A nanobody against a bacterial antibiotic biosynthesis monooxygenase family protein

The surface this nanobody covers is built from helices and neighbouring strands of a bacterial protein of the antibiotic biosynthesis monooxygenase family. It combines a hydrophobic pocket with a charged helical face bearing both acids and arginines.

Target sequence: MFIAVYEFDVKEGRESAFRAAWVEVTEAIYAQCGSLGSRLHSTNRPNIFVGYAQWPSRAQWEKDHVLLGEGYERARATMRDCLVSSKTIHELEVCDDYLQSEAAER

Starting nanobody: QVKLEESGGGLVQAGGSLRLSCAASGRTSGIESMGWFRQTPGKERELVAAIFLASGSTHYADSVKGRFTISRDNAKSTVYLQMNSLKPEDTAVYYCAADVGPPYDDYWGPGTQVTVSS

Predicted complex (target, then binder):
Amino acid sequence: MFIAVYEFDVKEGRESAFRAAWVEVTEAIYAQCGSLGSRLHSTNRPNIFVGYAQWPSRAQWEKDHVLLGEGYERARATMRDCLVSSKTIHELEVCDDYLQSEAAER
Amino acid sequence: QVKLEESGGGLVQAGGSLRLSCAASGRTSGIESMGWFRQTPGKERELVAAIFLASGSTHYADSVKGRFTISRDNAKSTVYLQMNSLKPEDTAVYYCAADVGPPYDDYWGPGTQVTVSS
């Protein structure tokens, strides 16, 4: 399993718009690109968010994905407009996995 | 992994026109959208225009609608910004930008100065 970690530097005052746009973008990626899902994290640095994305493989993540849909395109443009910058900061392969299921599944 | 080069900036009189070009090189097949941002001293970069390369869908800042037109030449990995009816308030450094999805890496050109004199 491959993990991509993203750092988002969000414009001051745009944090809520960024988060809403990120959700729409992430849902489209999950629906169209074969992603296993993502999380967005606040950090102890002002205006810095960290995204965590799971993928079946690096090869699936590296594909030249072409996402379609006016809703996606609007959300992606909004997400971009909220950002000072964004960057992939880590590319990881899971070697040992000890994450636990939610208590409702135990 | 993507390099962007702007051209076409310069000095122009109010009411004049300029055409900016931005050529992308490197891994261009993964580029989802390209566009133009502008920045004046002491302010954050603001979106001017963007185009999604697959669909051709465009997005413009309200301040430039009807005056600026973004277009693409996918065969050359190039986008153009036609700037008509230029005003002194359009004076800025114009940056080309490219977005790659789902990696959210953004790529920026070095910028080109546009100066509109009255």

Residues are numbered sequentially along each chain, without an antibody numbering scheme. All structures and binding outcomes here are computed predictions, not measurements.

At the start, the binder's CDR3 places Tyr104 in the pocket, while its Asp99 and Asp106 face the target's arginines, Arg76 and Arg80. CDR2 lies over target Glu73, and CDR1 reaches target Asp64 and Tyr72. Each design is made from, and compared with, the best so far, which is called the reference.

The first replacement, G30A in CDR1, leaves predicted affinity essentially unchanged. Glycine only grazes the target's Asp64, and the added methyl group comes no closer to a real contact. The starting nanobody remains the reference.

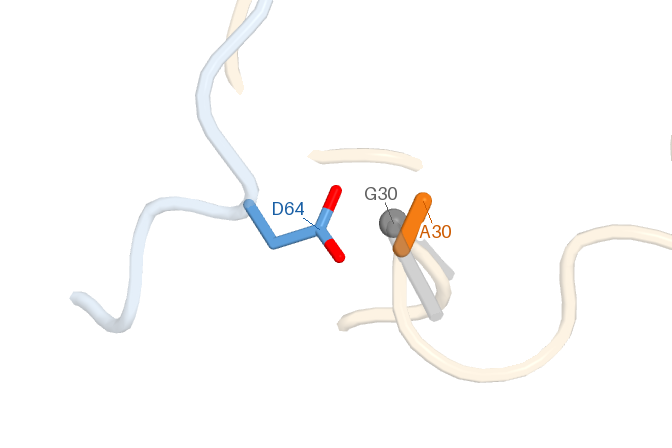
G30A beside target Asp64, with the old side chain in gray, the new one in orange and target residues in blue. Only one of the repeated predictions is pictured each time, with dashes for its possible hydrogen bonds; the text follows the consensus of the predictions, so the two can differ.

Y104F, in CDR3, ranks about level with the reference and is not kept. Like tyrosine, phenylalanine sits against the target's Tyr6, Phe8, Val25, Ile29 and Met79, with a backbone hydrogen bond to Ser86. The hydroxyl appears dispensable.

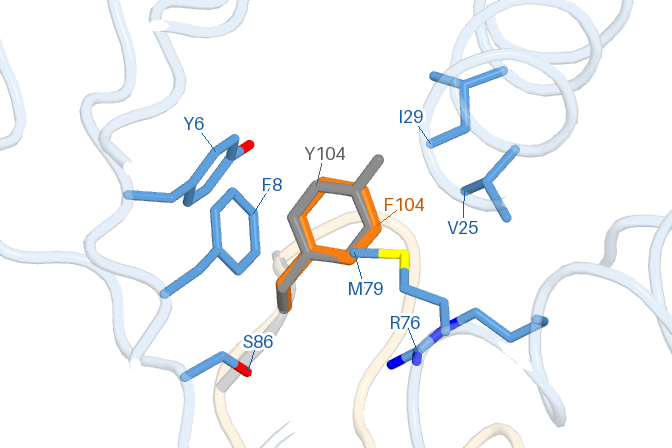
Y104F among target Tyr6, Phe8, Val25, Ile29, Arg76, Met79 and Ser86.

F52Y, in CDR2, brings a predicted loss. Phe52 rests on the target's Glu73 and Arg76, whose side chains offer aliphatic stretches for a ring to cover. Tyrosine keeps Glu73 and hydrogen bonds to the backbone of Ala77, but leaves Arg76. The new bond evidently does not pay for accommodating the hydroxyl.

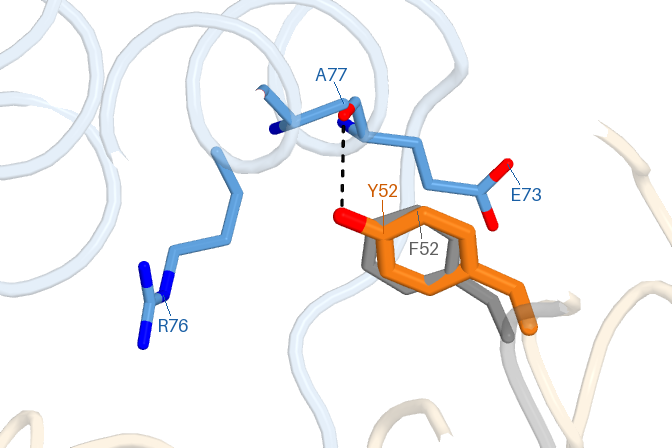
F52Y with target Glu73, Arg76 and Ala77.

With D106N in CDR3, the ranking hardly moves. The salt bridge to target Arg80 becomes a packing contact, and elsewhere binder Leu47 meets target Asp81 while binder Asp99 stops packing against Arg76. The charge at 106 seems optional here, but the aspartate stays.

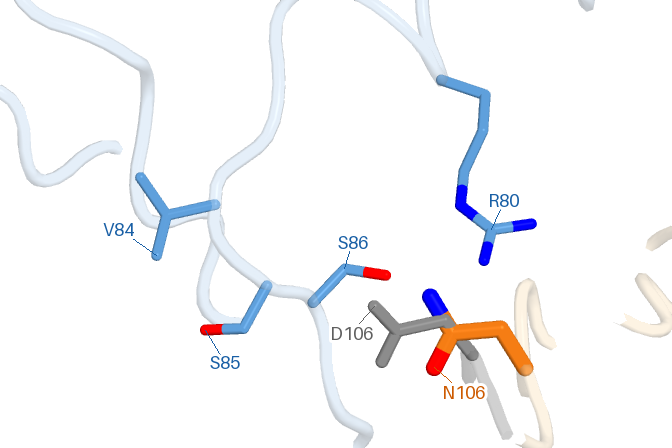
D106N near target Arg80, Val84, Ser85 and Ser86.

S57N in CDR2, together with Y104F, ranks better and becomes the reference. Asn57 preserves serine's hydrogen bond to target Glu73. Phe104 stays in the pocket, here touching Arg76 and no longer Phe8, and binder Leu47 gains target Asp81. Since Y104F alone was neutral, the longer polar side chain at 57 may be responsible, but it is never tried alone, and the pair may act together.

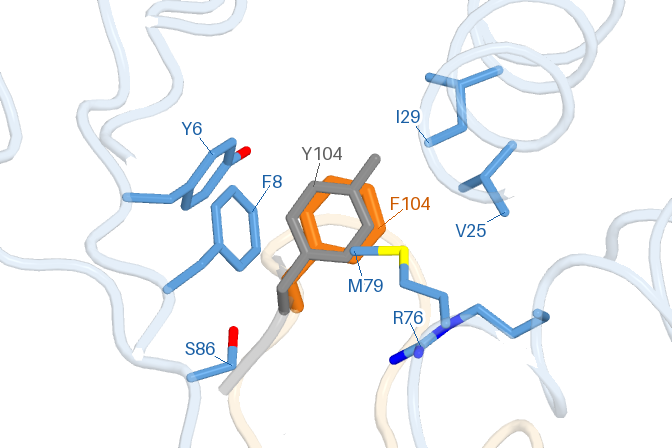
Y104F in the paired design, with target Tyr6, Phe8, Val25, Ile29, Arg76, Met79 and Ser86.

G101I, in CDR3, gives a predicted gain and is carried forward. Glycine has no consistent contact, whereas isoleucine brushes the target's His65, Leu67 and Tyr72. Such light contacts explain little by themselves. The branched side chain may fill spare room or restrict the flexibility of the loop.

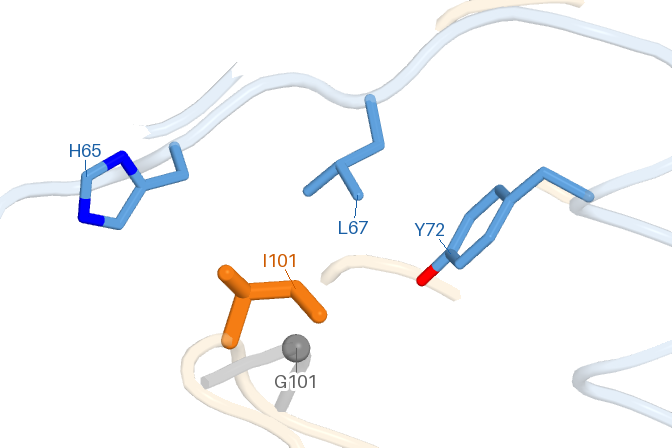
G101I near target His65, Leu67 and Tyr72.

When F52T in CDR2 is combined with P103S in CDR3, predicted affinity falls. Thr52 retains target Glu73 but not Arg76. Pro103 has no stable contact in this reference, while Ser103 lies against Trp61 and makes a backbone hydrogen bond to Thr88. Neighbouring CDR3 residues also gain contacts, but binder Glu32 loses its salt bridge to Arg76 and binder Trp108 leaves Arg80. Either the missing ring or a looser loop could be the cause.

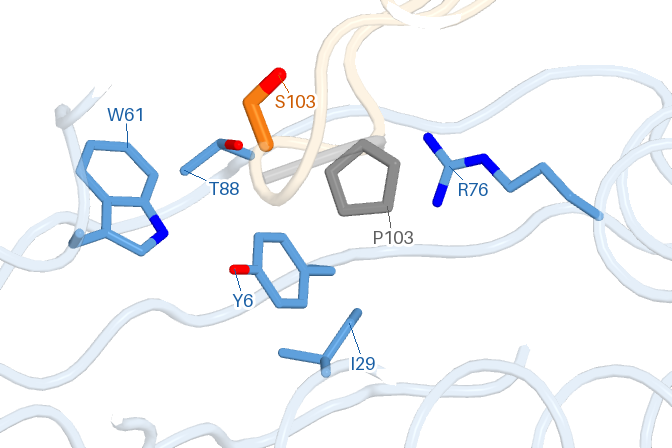
P103S with target Tyr6, Ile29, Trp61, Arg76 and Thr88.

The design carrying S55F, in CDR2, ranks worse. Serine donates a hydrogen bond to target Glu73, and phenylalanine gives that up to lean on Leu68. A hydrophobic contact there is apparently poor compensation for depriving the carboxylate of a partner.

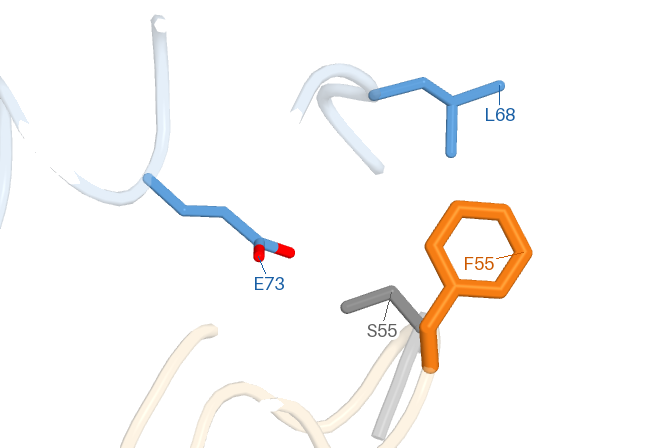
S55F between target Leu68 and Glu73.

D99E, in CDR3, results in a predicted loss. Glutamate forms the same salt bridges to target Arg76 and Arg80 as aspartate and still packs against Arg80, so the contacts do not account for the result. The longer, more flexible side chain may simply fit less comfortably.

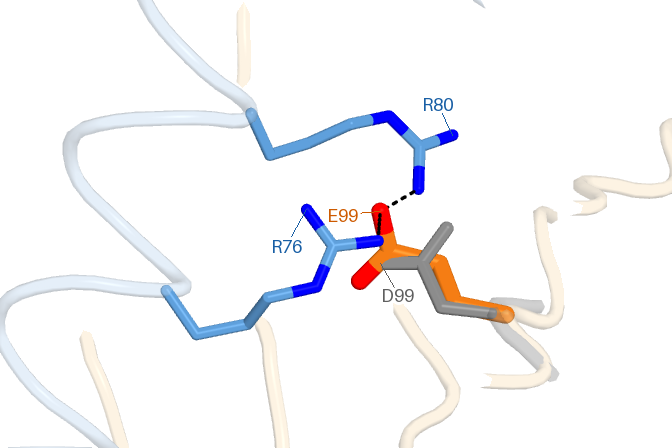
D99E facing target Arg76 and Arg80.

A54Y, in CDR2, makes no real difference to the ranking and is dropped. Alanine only skims target Val66, and tyrosine settles against it. The extra contact, probably at the rim of the interface, brings no predicted benefit.

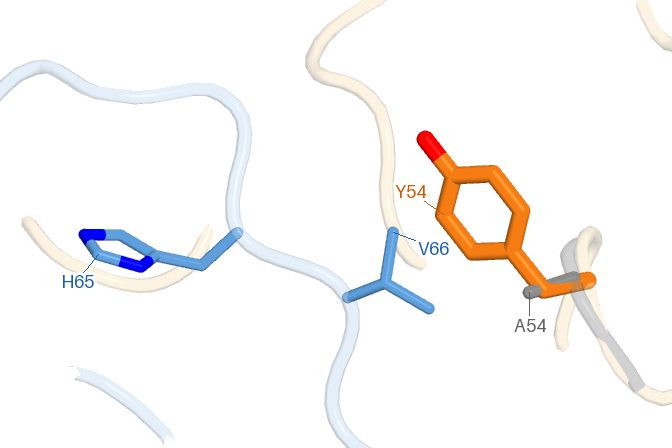
A54Y beside target His65 and Val66.

For F52E, predicted affinity falls sharply. The ring that covered target Glu73 and Arg76 is gone, and the complex can no longer be modelled with confidence, so there are no new contacts to interpret. Plausibly, a carboxylate is repelled by Glu73 and also supplies too little nonpolar surface.

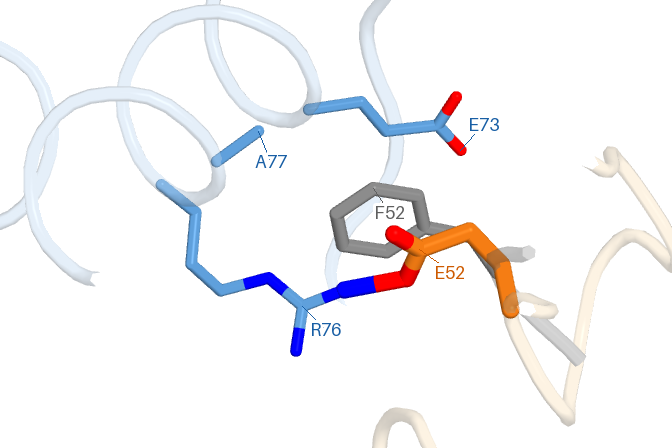
F52E with target Glu73, Arg76 and Ala77.

N57I ranks far worse than the reference. Isoleucine still touches target Glu73 but cannot donate the hydrogen bond that both serine and asparagine provide. Binder Asp106 also loses its salt bridge to Arg80. As at position 55, a nonpolar side chain seems ill suited to this acidic spot.

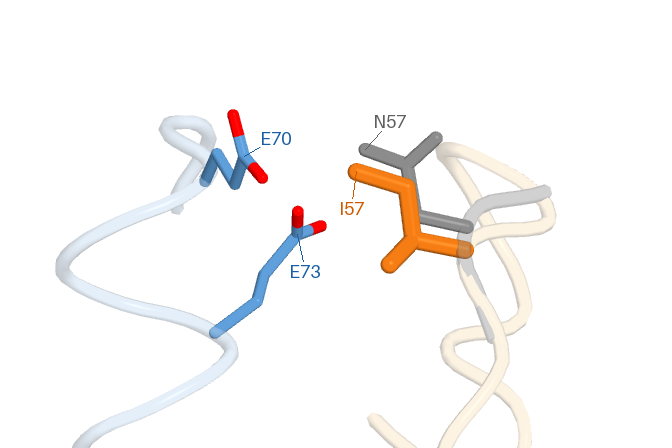
N57I near target Glu70 and Glu73.

Pairing F52L with N57P produces a large predicted loss. Both new residues lie against target Glu73, but leucine misses Arg76 and proline cannot donate a hydrogen bond. Around target Arg80, binder Asp106 and Trp108 let go while Ser33 gains a hydrogen bond. The two replacements cannot be separated, although each removes a feature that other designs suggest is useful.

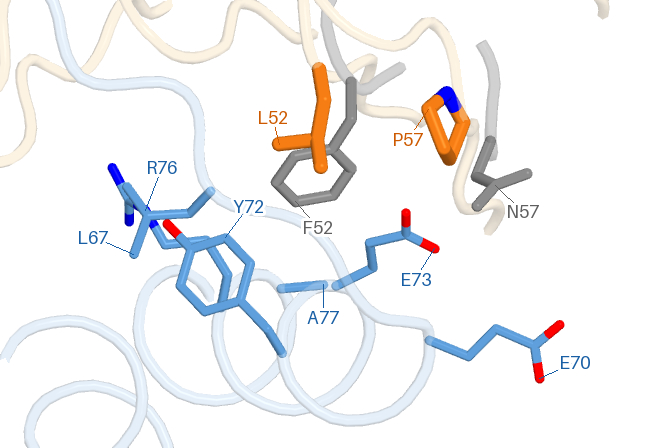
F52L and N57P with target Leu67, Glu70, Tyr72, Glu73, Arg76 and Ala77.

With A97S, at the base of CDR3, predicted affinity rises, and this design becomes the reference. Alanine makes no lasting contact, but the serine hydroxyl hydrogen bonds to target Arg80. That arginine in turn loses its salt bridge with binder Asp99 and its contact with Trp108. A small polar partner at 97 seems to be worth the exchange.

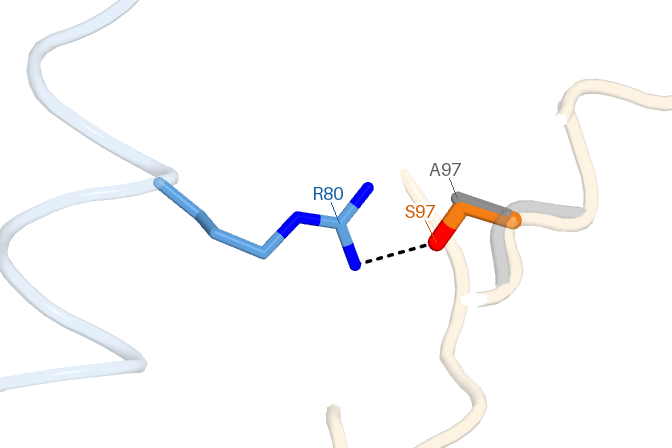
A97S beside target Arg80.

F104L ranks worse. In this reference, phenylalanine touches the target's Tyr6, Phe8, Val25, Ile29, Arg76 and Met79, and its backbone bonds to Ser86. Leucine keeps only Tyr6. Binder Asp99 regains its salt bridge to Arg80 and binder His59 meets target Arg74, but these do not make up the difference. The pocket appears to need the size and flat shape of an aromatic ring.

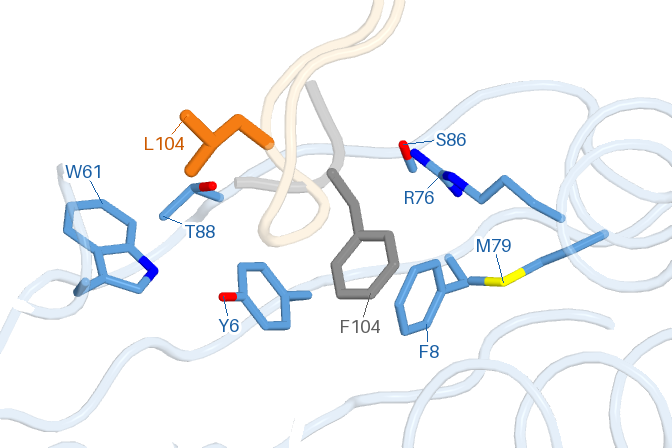
F104L among target Tyr6, Phe8, Trp61, Arg76, Met79, Ser86 and Thr88.

D99K leads to a steep predicted loss. Where aspartate paired with target Arg76, lysine puts a positive charge next to both Arg76 and Arg80. The likely repulsion seems to spread along CDR3, as Ile101 loses target Ile29, Pro102 loses Trp55 and Phe104 loses Met79.

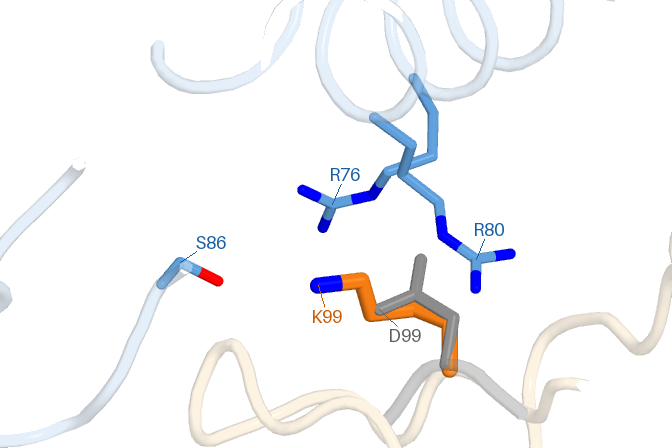
D99K with target Arg76, Arg80 and Ser86.

The combination of F52R in CDR2 and D105S in CDR3 ranks far worse. In the reference, Phe52 covers target Glu73 and Arg76, and Asp105 hydrogen bonds to the side chain and backbone of Thr88. No reliable binding pose emerges for the new pair. An arginine near Arg76 could be unfavorable, but the share of each replacement is unknown.

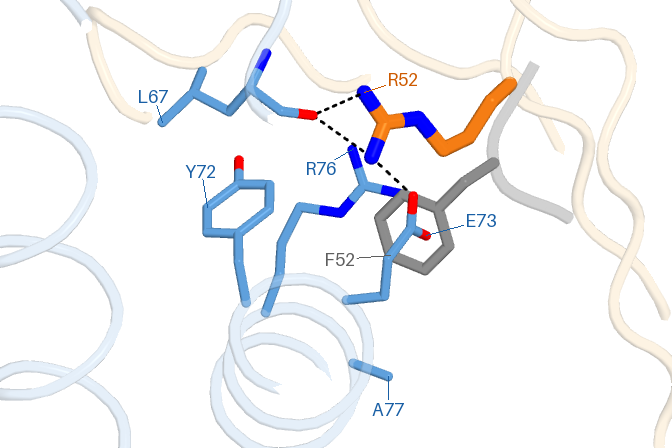
F52R with target Leu67, Tyr72, Glu73, Arg76 and Ala77.

E32S, in CDR1, yields a predicted gain and is kept. In this reference, Glu32 hydrogen bonds to and lies against target Tyr72, without its original salt bridge to Arg76. Serine keeps the hydrogen bond with a small, neutral side chain, perhaps avoiding the cost of burying an unpaired charge. Binder Phe52 also leaves Arg76, so that contact cannot be the whole reason phenylalanine is preferred at 52.

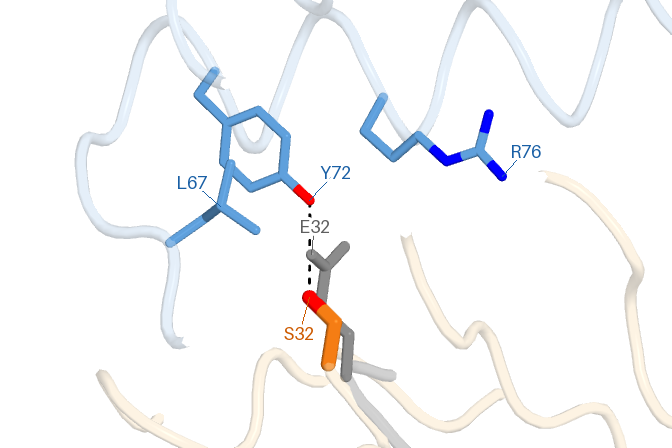
E32S near target Leu67, Tyr72 and Arg76.

This design is the best overall. It carries E32S, S57N, A97S, G101I and Y104F, ranks far better than the starting nanobody, and has a confidently predicted interface.

Final nanobody: QVKLEESGGGLVQAGGSLRLSCAASGRTSGISSMGWFRQTPGKERELVAAIFLASGNTHYADSVKGRFTISRDNAKSTVYLQMNSLKPEDTAVYYCSADVIPPFDDYWGPGTQVTVSS

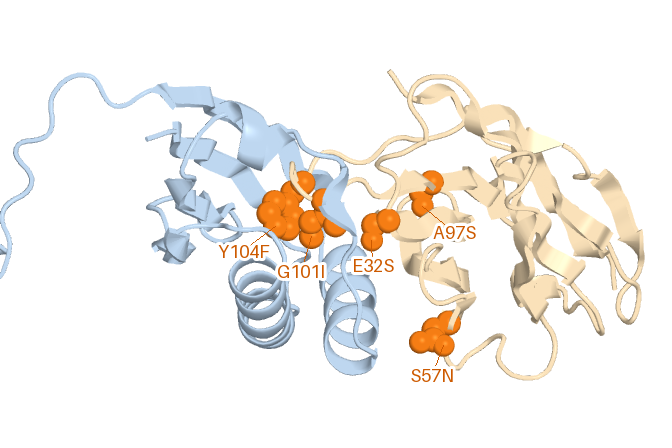
The final complex, with the target in pale blue, the binder in pale orange and the side chains that differ from the start as orange spheres.

For this target, the predictions favor an aromatic ring at binder position 104, either phenylalanine or tyrosine, filling the pocket formed by target Tyr6, Phe8, Val25, Ile29 and Met79. Beside it they favor isoleucine over glycine at 101, which in the final model rests on target Ile29 and Arg76, while the binder's Pro102 and Pro103 lie against target Trp61.

On the charged face, they favor aspartate at binder position 99 for Arg76 and serine at 97 for Arg80. Binder Asp106 pairs with both arginines in the final model, although asparagine was tolerated earlier. Around target Glu73, the preferred arrangement is phenylalanine at 52 with small hydrogen bond donors at 55 and 57, and target Tyr72 is best served by serine at 32.

The replacements to avoid, on these predictions, are a positive charge or a longer acid at 99, leucine at 104, nonpolar side chains at 55 or 57, and substitutes for Phe52, since every design that altered it ranked worse. Added bulk at 30 or 54 offers no predicted advantage.